# Reading a Nanobody Interface on a Bacterial Multi-Ubiquitin Domain

How does a binder cover a surface where acidic side chains lie among aromatic rings and prolines? Rings favor nonpolar company, while carboxylates are costly to bury without polar partners. Our target, a bacterial multi-ubiquitin domain-containing protein, poses this problem to a 120-residue nanobody. Every structure and binding outcome here is computed, and none is measured.

Target sequence: MPKNHKFKIDNIGYEWPNQFITGKEVREVGPGIPESMDLFLKISGQPGKLVELDERIDLGQPGIEKFYTQESSSDAGNI

Starting nanobody: EVQLVESGGGLVQAGGSLRLSCAASGFTDSKNIRTWYRQAPGKEREWVAAIFSSGLASYADSVKGRFTISRDNSKNTVYLQMNSLKPEDTAVYYCNVLVRPSPGKFEQYWGQGTQVTVSS

Backbone model:
């Protein structure tokens, strides 16, 4: 039996059948991530990295932990 | 009572085409993912293509440009148009639906499979 790749977006778990996933596909798997939000990938021991729409992510690489979103504007919170 | 039924498999010469169908019933989750897998003799089942309820399609590299997944929501049916077939495409093709009944929960359902044989 093939095993789906598991990952999280904003601490909610999802499954995907391919080893590779694009940023666009990540945005579609969940509840729909609007264009006003940036998508980031967290890998163990590394700072979060921005995921572009057409960027291919290897879900089989070691250390994949989660995706998360932030407002895409430069208004980092209360500024 | 989720049921998936594949059809359209058969024997075809290399370079030919086939169209597979997967009729589904028994689920109401609008955010399901419909998927085709295949399993060749002596190999593990591998993912081929997926289509989201939005119509966004995704393909394995080995079939991109040759295979097209589509869906007809009125019939709750997914299709796989396979062109430029190669002997390496010989496999049992399975359809699958991945439904999400609640946050963090996923259920998969499989069809019985349909044989595709591509002769050289």
């Amino acid at each position: 039996m093939p095993k789906n790749h598991k990952f999280k977006i904003d601490n909610i778990g999802y499954e995907w059948p391919n080893q590779f996933i694009t940023g666009k596909e990540v945005r579609e798997v969940g509840p729909g991530i609007p264009e006003s939000m940036d998508l980031f990938l967290k890998i163990s021991g590394q700072p979060g990295k921005l995921v572009e729409l057409d960027e291919r992510i290897d879900l089989g690489q070691p250390g994949i932990e989660k995706f998360y979103t932030q407002e895409s504007s430069s208004d980092a919170g209360n500024i | 009572e989720v049921q998936l039924v594949e059809s359209g498999g058969g024997l075809v010469q290399a370079g030919g085409s086939l169209r597979l169908s997967c009729a589904a019933s028994g689920f109401t989750d609008s955010k399901n993912i419909r998927t085709w897998y295949r399993q060749a003799p002596g190999k593990e089942r591998e993912w081929v293509a997926a289509i989201f309820s939005s119509g966004l399609a995704s393909y394995a590299d080995s079939v991109k440009g040759r295979f097209t997944i589509s869906r007809d929501n009125s019939k709750n049916t997914v299709y796989l148009q396979m062109n430029s077939l190669k002997p390496e495409d010989t496999a049992v093709y399975y359809c699958n639906v991945l439904v999400r009944p609640s946050p963090g929960k996923f259920e998969q359902y499989w069809g019985q499979g349909t044989q595709v044989t591509v002769s050289s």

Numbering runs sequentially along each chain, without an antibody scheme. The binder's CDR2 faces the target's W16 and a helix carrying E25, E28 and V29, while CDR3 lies along the target strand G13 to E15. All substitutions are in the binder. Each mutant is made from and compared with the baseline, the best design so far.

## The helix and strand beneath CDR2 and CDR3

F52K with F106L comes out far behind in the prediction. In the baseline, F52 rests against the target's W16, E25, E28 and V29, and F106 covers its G13, Y14 and E15. The mutant has no reliable docked structure, so we cannot tell which ring is missed more.

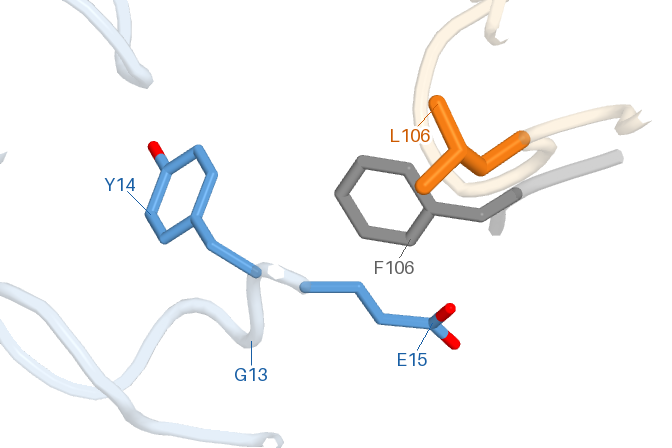
F106L overlaid on the baseline near G13, Y14 and E15, with the old side chain gray, the new one orange and target residues blue. Dashes in these pictures mark polar contacts in a single prediction; a bond that most other predictions lack is treated as absent in the text.

S58T greatly reduces predicted binding. In CDR2, S58 touches the target's W16 and hydrogen-bonds to its E25. Threonine keeps the hydroxyl, yet the model cannot place the mutant confidently, suggesting that the added methyl crowds this spot.

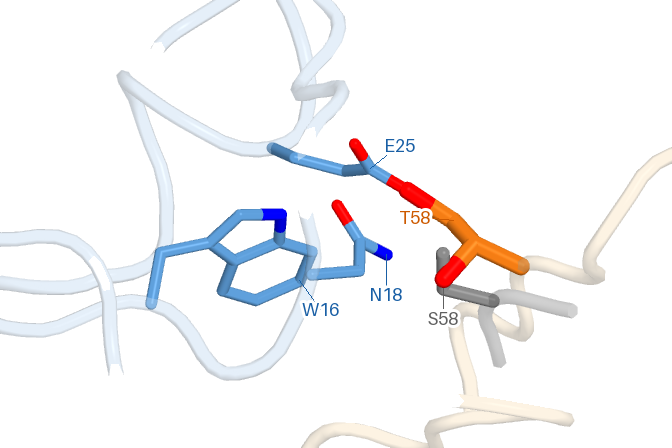
S58T beside target W16, N18 and E25.

With F52Y, the nanobody is expected to be a much weaker binder. No dependable complex emerges. Tyrosine adds only a hydroxyl, which may find neither room nor a suitable partner between the target's W16 and helix.

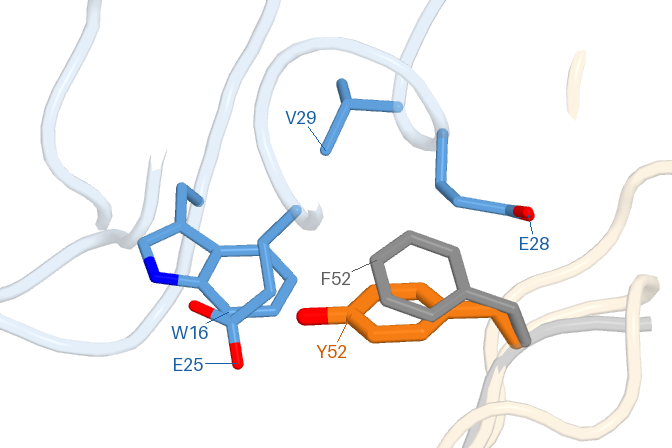
F52Y overlaid on the baseline near target W16, E25, E28 and V29.

Pairing L98D with F106L makes binding far less likely, by the model. Both original CDR3 residues touch the target's E15, and the mutant's placement is uncertain. Aspartate could repel that glutamate, but its effect is not isolated.

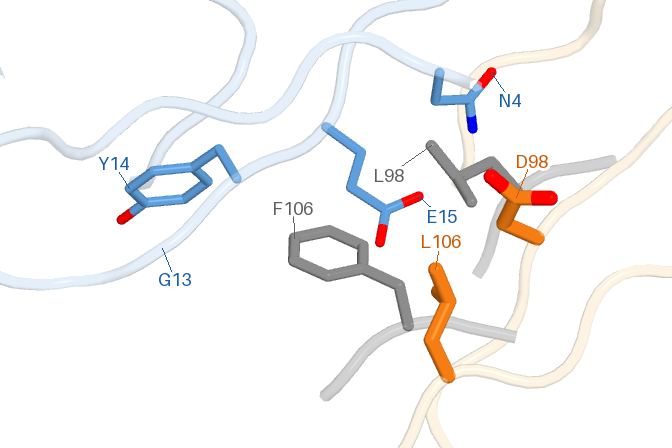
L98D and F106L overlaid on the baseline near target N4, G13, Y14 and E15.

S58I falls far behind in the prediction, with no trustworthy binding geometry. Isoleucine cannot supply serine's hydrogen bond to the target's E25, and its branched shape may crowd the site as threonine's seems to.

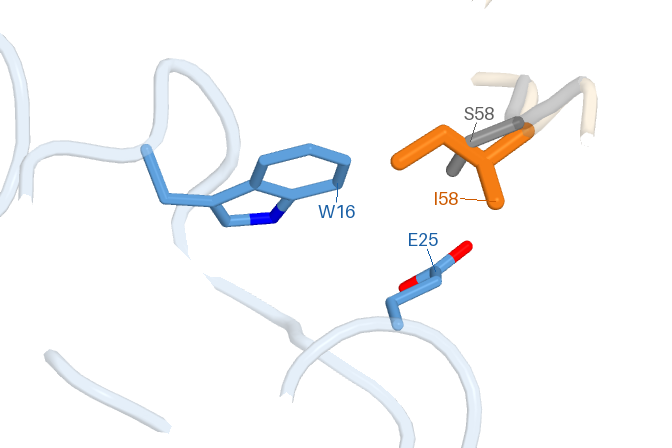
S58I overlaid on the baseline near target W16 and E25.

Combining S58T and F106L sharply reduces predicted binding. The changes affect contacts with the target's E25 and strand, and the complex is unresolved. S58T does as much alone, so we learn little about leucine.

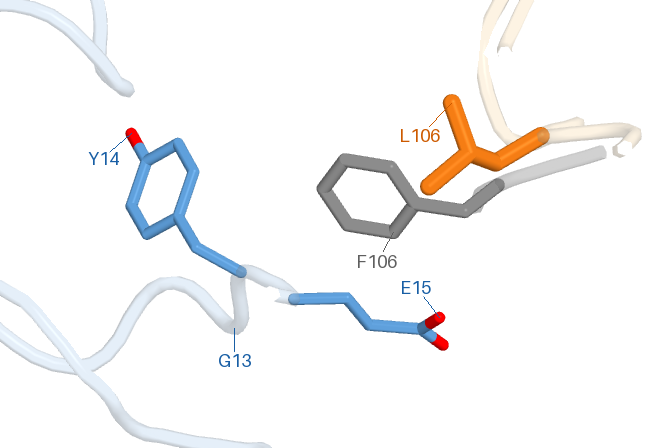
F106L overlaid on the baseline near target G13, Y14 and E15.

F52W with Q108E is expected to bind far more weakly. In CDR3, Q108 only grazes the target's N4, whereas F52 is closely surrounded. An oversized ring is a plausible cause, though the paired changes and uncertain docking leave this open.

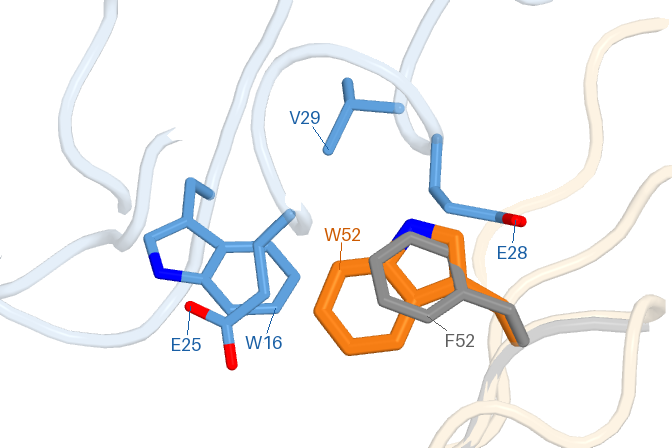
F52W overlaid on the baseline near target W16, E25, E28 and V29.

F106D leaves predicted binding essentially unchanged. Aspartate gives up the ring's contacts with target G13 and Y14 and sits against the like-charged E15, while the binder's T35 gains contact with target P17. The ring seems dispensable, but the starting design remains the baseline.

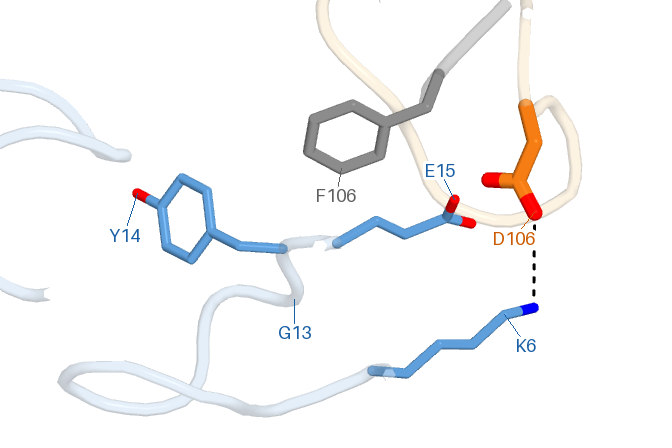
F106D beside target K6, G13, Y14 and E15.

R100I with F106R comes out behind in the prediction. R100, in CDR3, lies against the target's Y14 and hydrogen-bonds to it, which an isoleucine side chain cannot do. Arginine at 106 might be expected to suit target E15, but no convincing complex forms to show this.

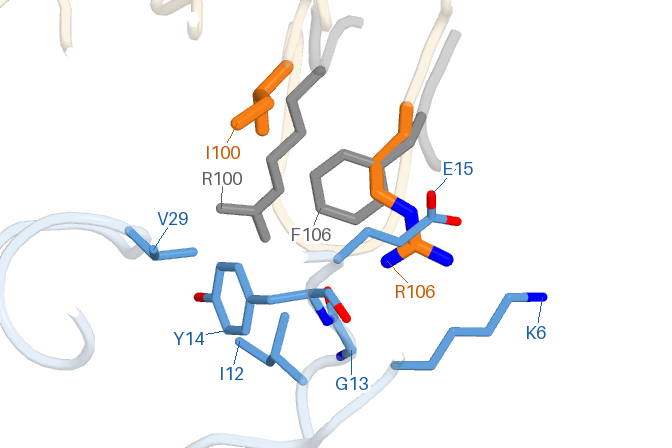
R100I and F106R overlaid on the baseline near target G13, Y14 and E15.

R100Y with F106T improves predicted binding. Y100 touches the target's Y14, V29 and G30, and hydrogen-bonds to the E15 backbone in place of Y14. The smaller T106 touches only E15. Elsewhere, binder P103 meets target I12 and binder Q108 hydrogen-bonds to target N4, while S58 loses contact with target W16. The loop appears to settle differently, and the credit belongs to the pair. This mutant becomes the baseline.

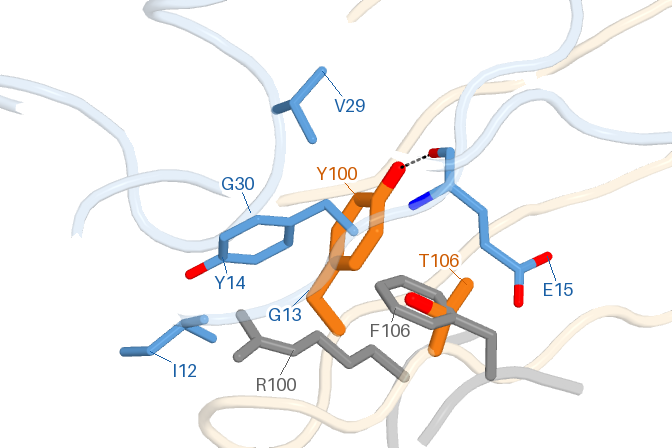
R100Y and F106T beside target G13, Y14, E15, V29 and G30.

## CDR1, CDR2 and the surface around target W16

F52L with S58I is less likely to bind, by the model. L52 keeps the target's W16 and E28 but no longer reaches E25 or V29. I58 presses against W16 and E25 without serine's hydrogen bond, perhaps leaving that carboxylate covered but unsatisfied.

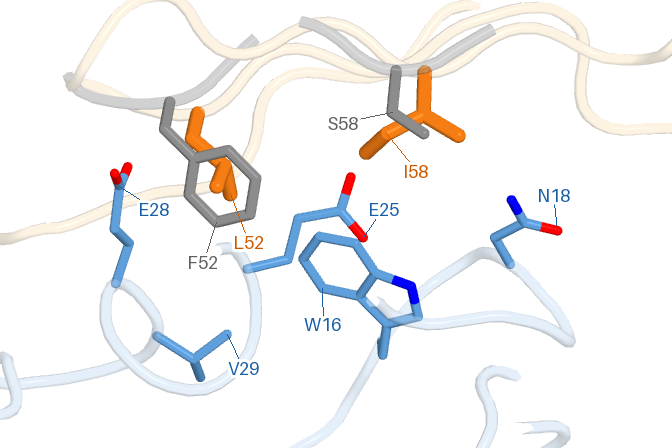
F52L and S58I beside target W16, E25, E28 and V29.

K31Q makes no real difference to predicted binding. The CDR1 lysine initially hydrogen-bonds to the target's P31 backbone, but in the current baseline merely brushes G30 and P31. Glutamine rests on G30, suggesting that the charge is unnecessary. The baseline stays.

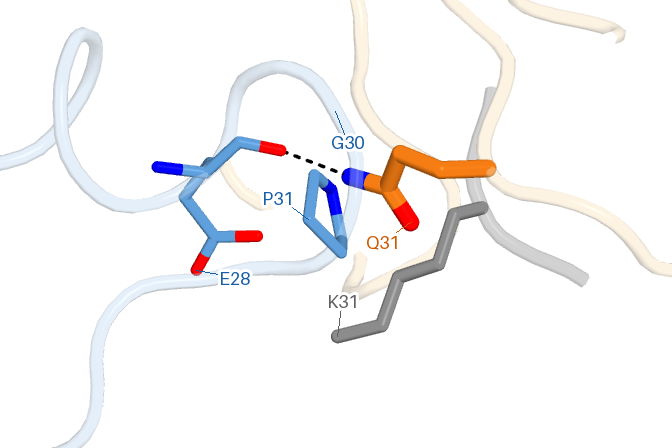
K31Q beside target E28, G30 and P31.

F52K with S54N lands far behind in the prediction, and its docking is unreliable. Lysine replaces the ring beside the target's W16, while asparagine replaces the CDR2 serine that hydrogen-bonds to target E28. Either could be responsible.

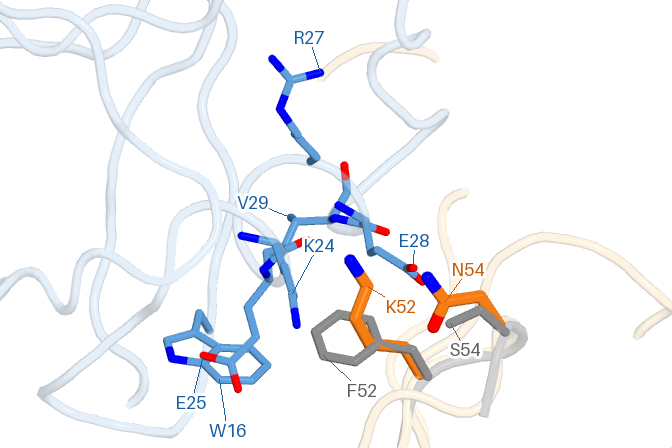
F52K and S54N overlaid on the baseline near target W16, E25 and E28.

F52R alone is expected to give a much weaker binder. Despite the target's nearby E25 and E28, the model finds no settled complex. This position apparently needs nonpolar packing more than a complementary charge.

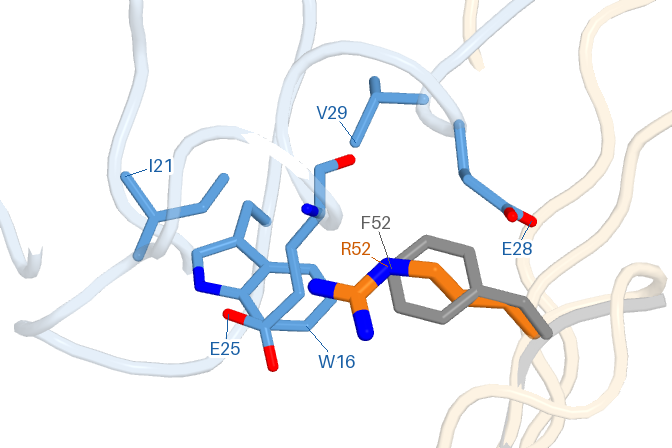
F52R overlaid on the baseline near target W16, E25, E28 and V29.

K31I with F52L comes out ahead in the prediction and becomes the baseline. I31 has no lasting target contact, and L52 keeps only target W16 and E28. Binder S54 now also packs against E28, while Y100 loses target G30. These contacts do not readily explain the gain, and neither substitution is tested alone. Leucine is evidently acceptable here, which casts suspicion on S58I in the earlier pairing.

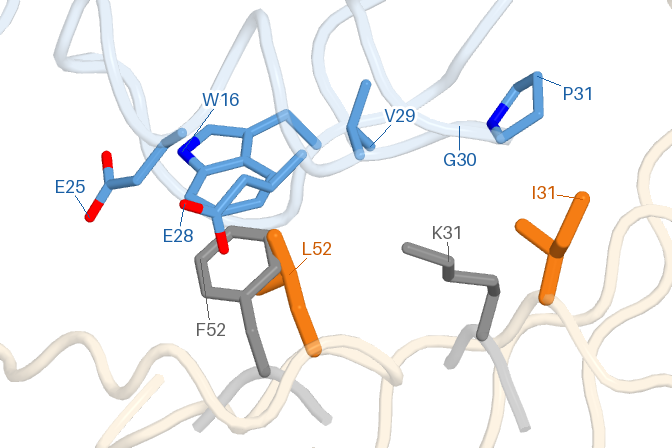
K31I and F52L beside target W16, E28, G30 and P31.

I33A with S58N cuts predicted binding heavily. In CDR1, I33 leans on the target's W16, while S58 bonds to target E25. Alanine offers less packing surface and asparagine changes the donor's reach, but without a credible complex we cannot separate the effects.

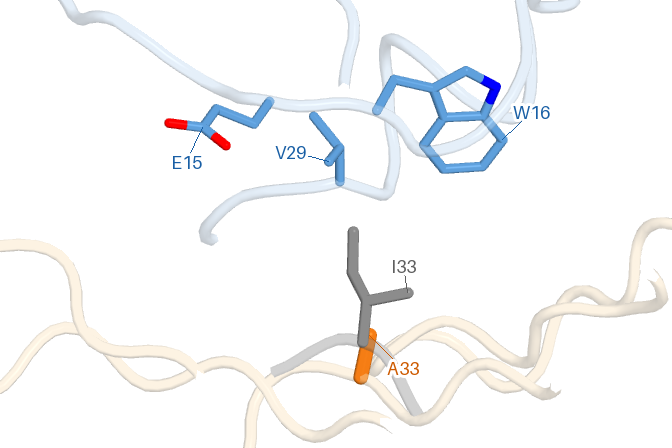
I33A overlaid on the baseline near target E15, W16 and V29.

## The CDR2 and CDR3 contacts

L52I with P103V is about as likely to bind as the baseline, by the model, and is not kept. I52 touches the same target residues as leucine, W16 and E28. In CDR3, P103 scarcely reaches target I12, and valine makes no consistent contact. Both changes seem tolerated.

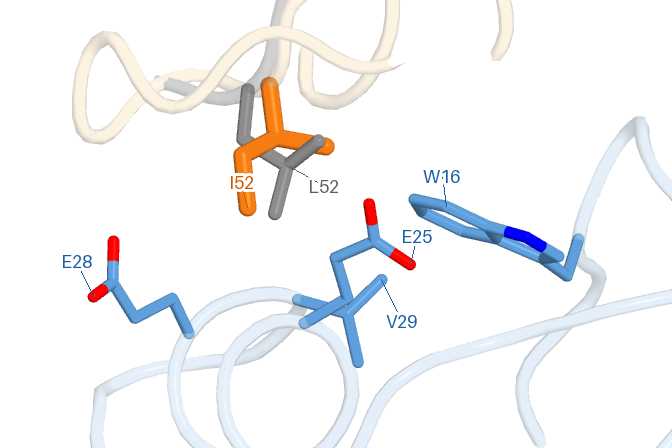
L52I beside target W16, E25, E28 and V29.

S58K with Y100I trails far behind in the prediction, with no well-defined complex. Lysine could in principle pair with the target's E25 but may be too long. Isoleucine removes the ring on target Y14 and the hydroxyl available to the strand backbone.

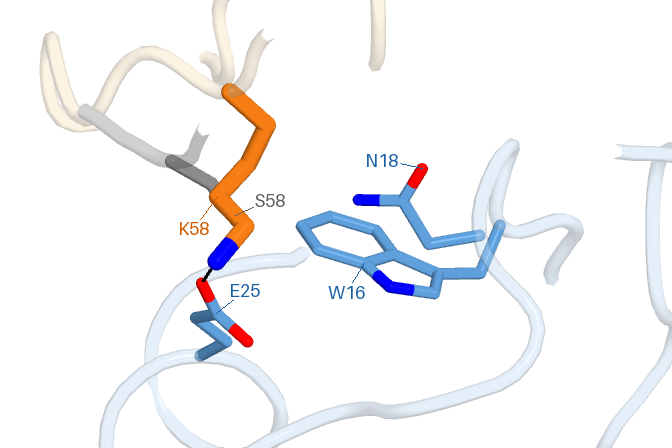
S58K beside target W16, N18 and E25.

Y100Q is expected to be a stronger binder and is kept. Glutamine still lies against the target's Y14, but hydrogen-bonds to the backbone of G13 in place of E15. Binder L98 also gains contacts with target N4 and E15. The slimmer, flexible amide may let CDR3 sit more snugly on the strand.

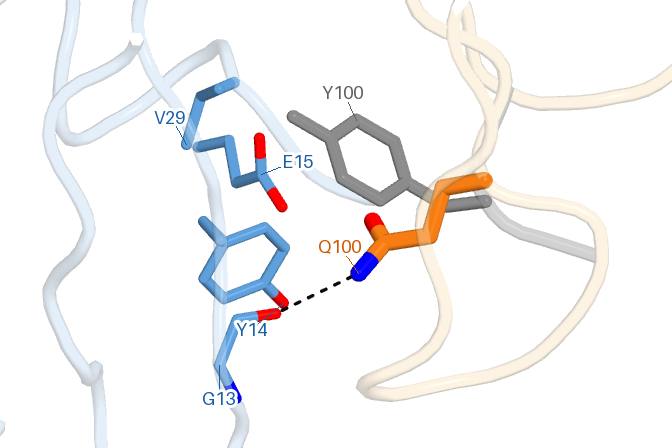
Y100Q beside target G13, Y14, E15 and V29.

## What the target asks of a binder

The best design carries K31I, F52L, R100Q and F106T, and comes out far ahead of the start in the prediction. Its interface is modelled confidently, with I31 now resting on the target's G30 and P31.

Final nanobody: EVQLVESGGGLVQAGGSLRLSCAASGFTDSINIRTWYRQAPGKEREWVAAILSSGLASYADSVKGRFTISRDNSKNTVYLQMNSLKPEDTAVYYCNVLVQPSPGKTEQYWGQGTQVTVSS

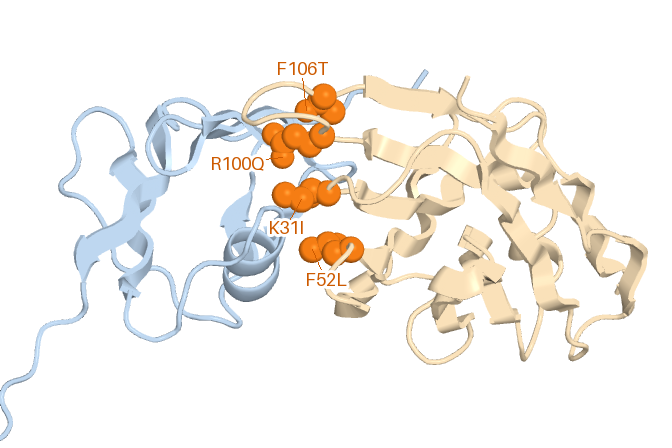
The final complex, with the target pale blue, the binder pale orange and side chains that differ from the start as orange spheres.

Around the target's W16, the predictions favor nonpolar side chains of moderate size: leucine or isoleucine at binder position 52, alongside I33. Phenylalanine is workable at 52, but every mutant with a charged residue or a larger ring there falls far behind.

At the helix, the favored design keeps small hydroxyl donors, with binder S58 bonded to target E25 and S54 to E28. Avoid enlarging S58, since even threonine greatly reduces predicted binding.

Along the strand, the predictions favor glutamine at binder position 100, which both packs on target Y14 and bonds to the backbone. Isoleucine there appears only in mutants that fall behind. L98 and the small T106 cover target E15, and position 106 needs no ring. Position 31 is comparatively forgiving.

Finally, the binder's framework supplies contacts that no mutant probes. Y37, R45 and W110 surround the target's N-terminus, W47 covers target P17 and N18, and D61 forms a salt bridge with target R56. The favored design retains them all.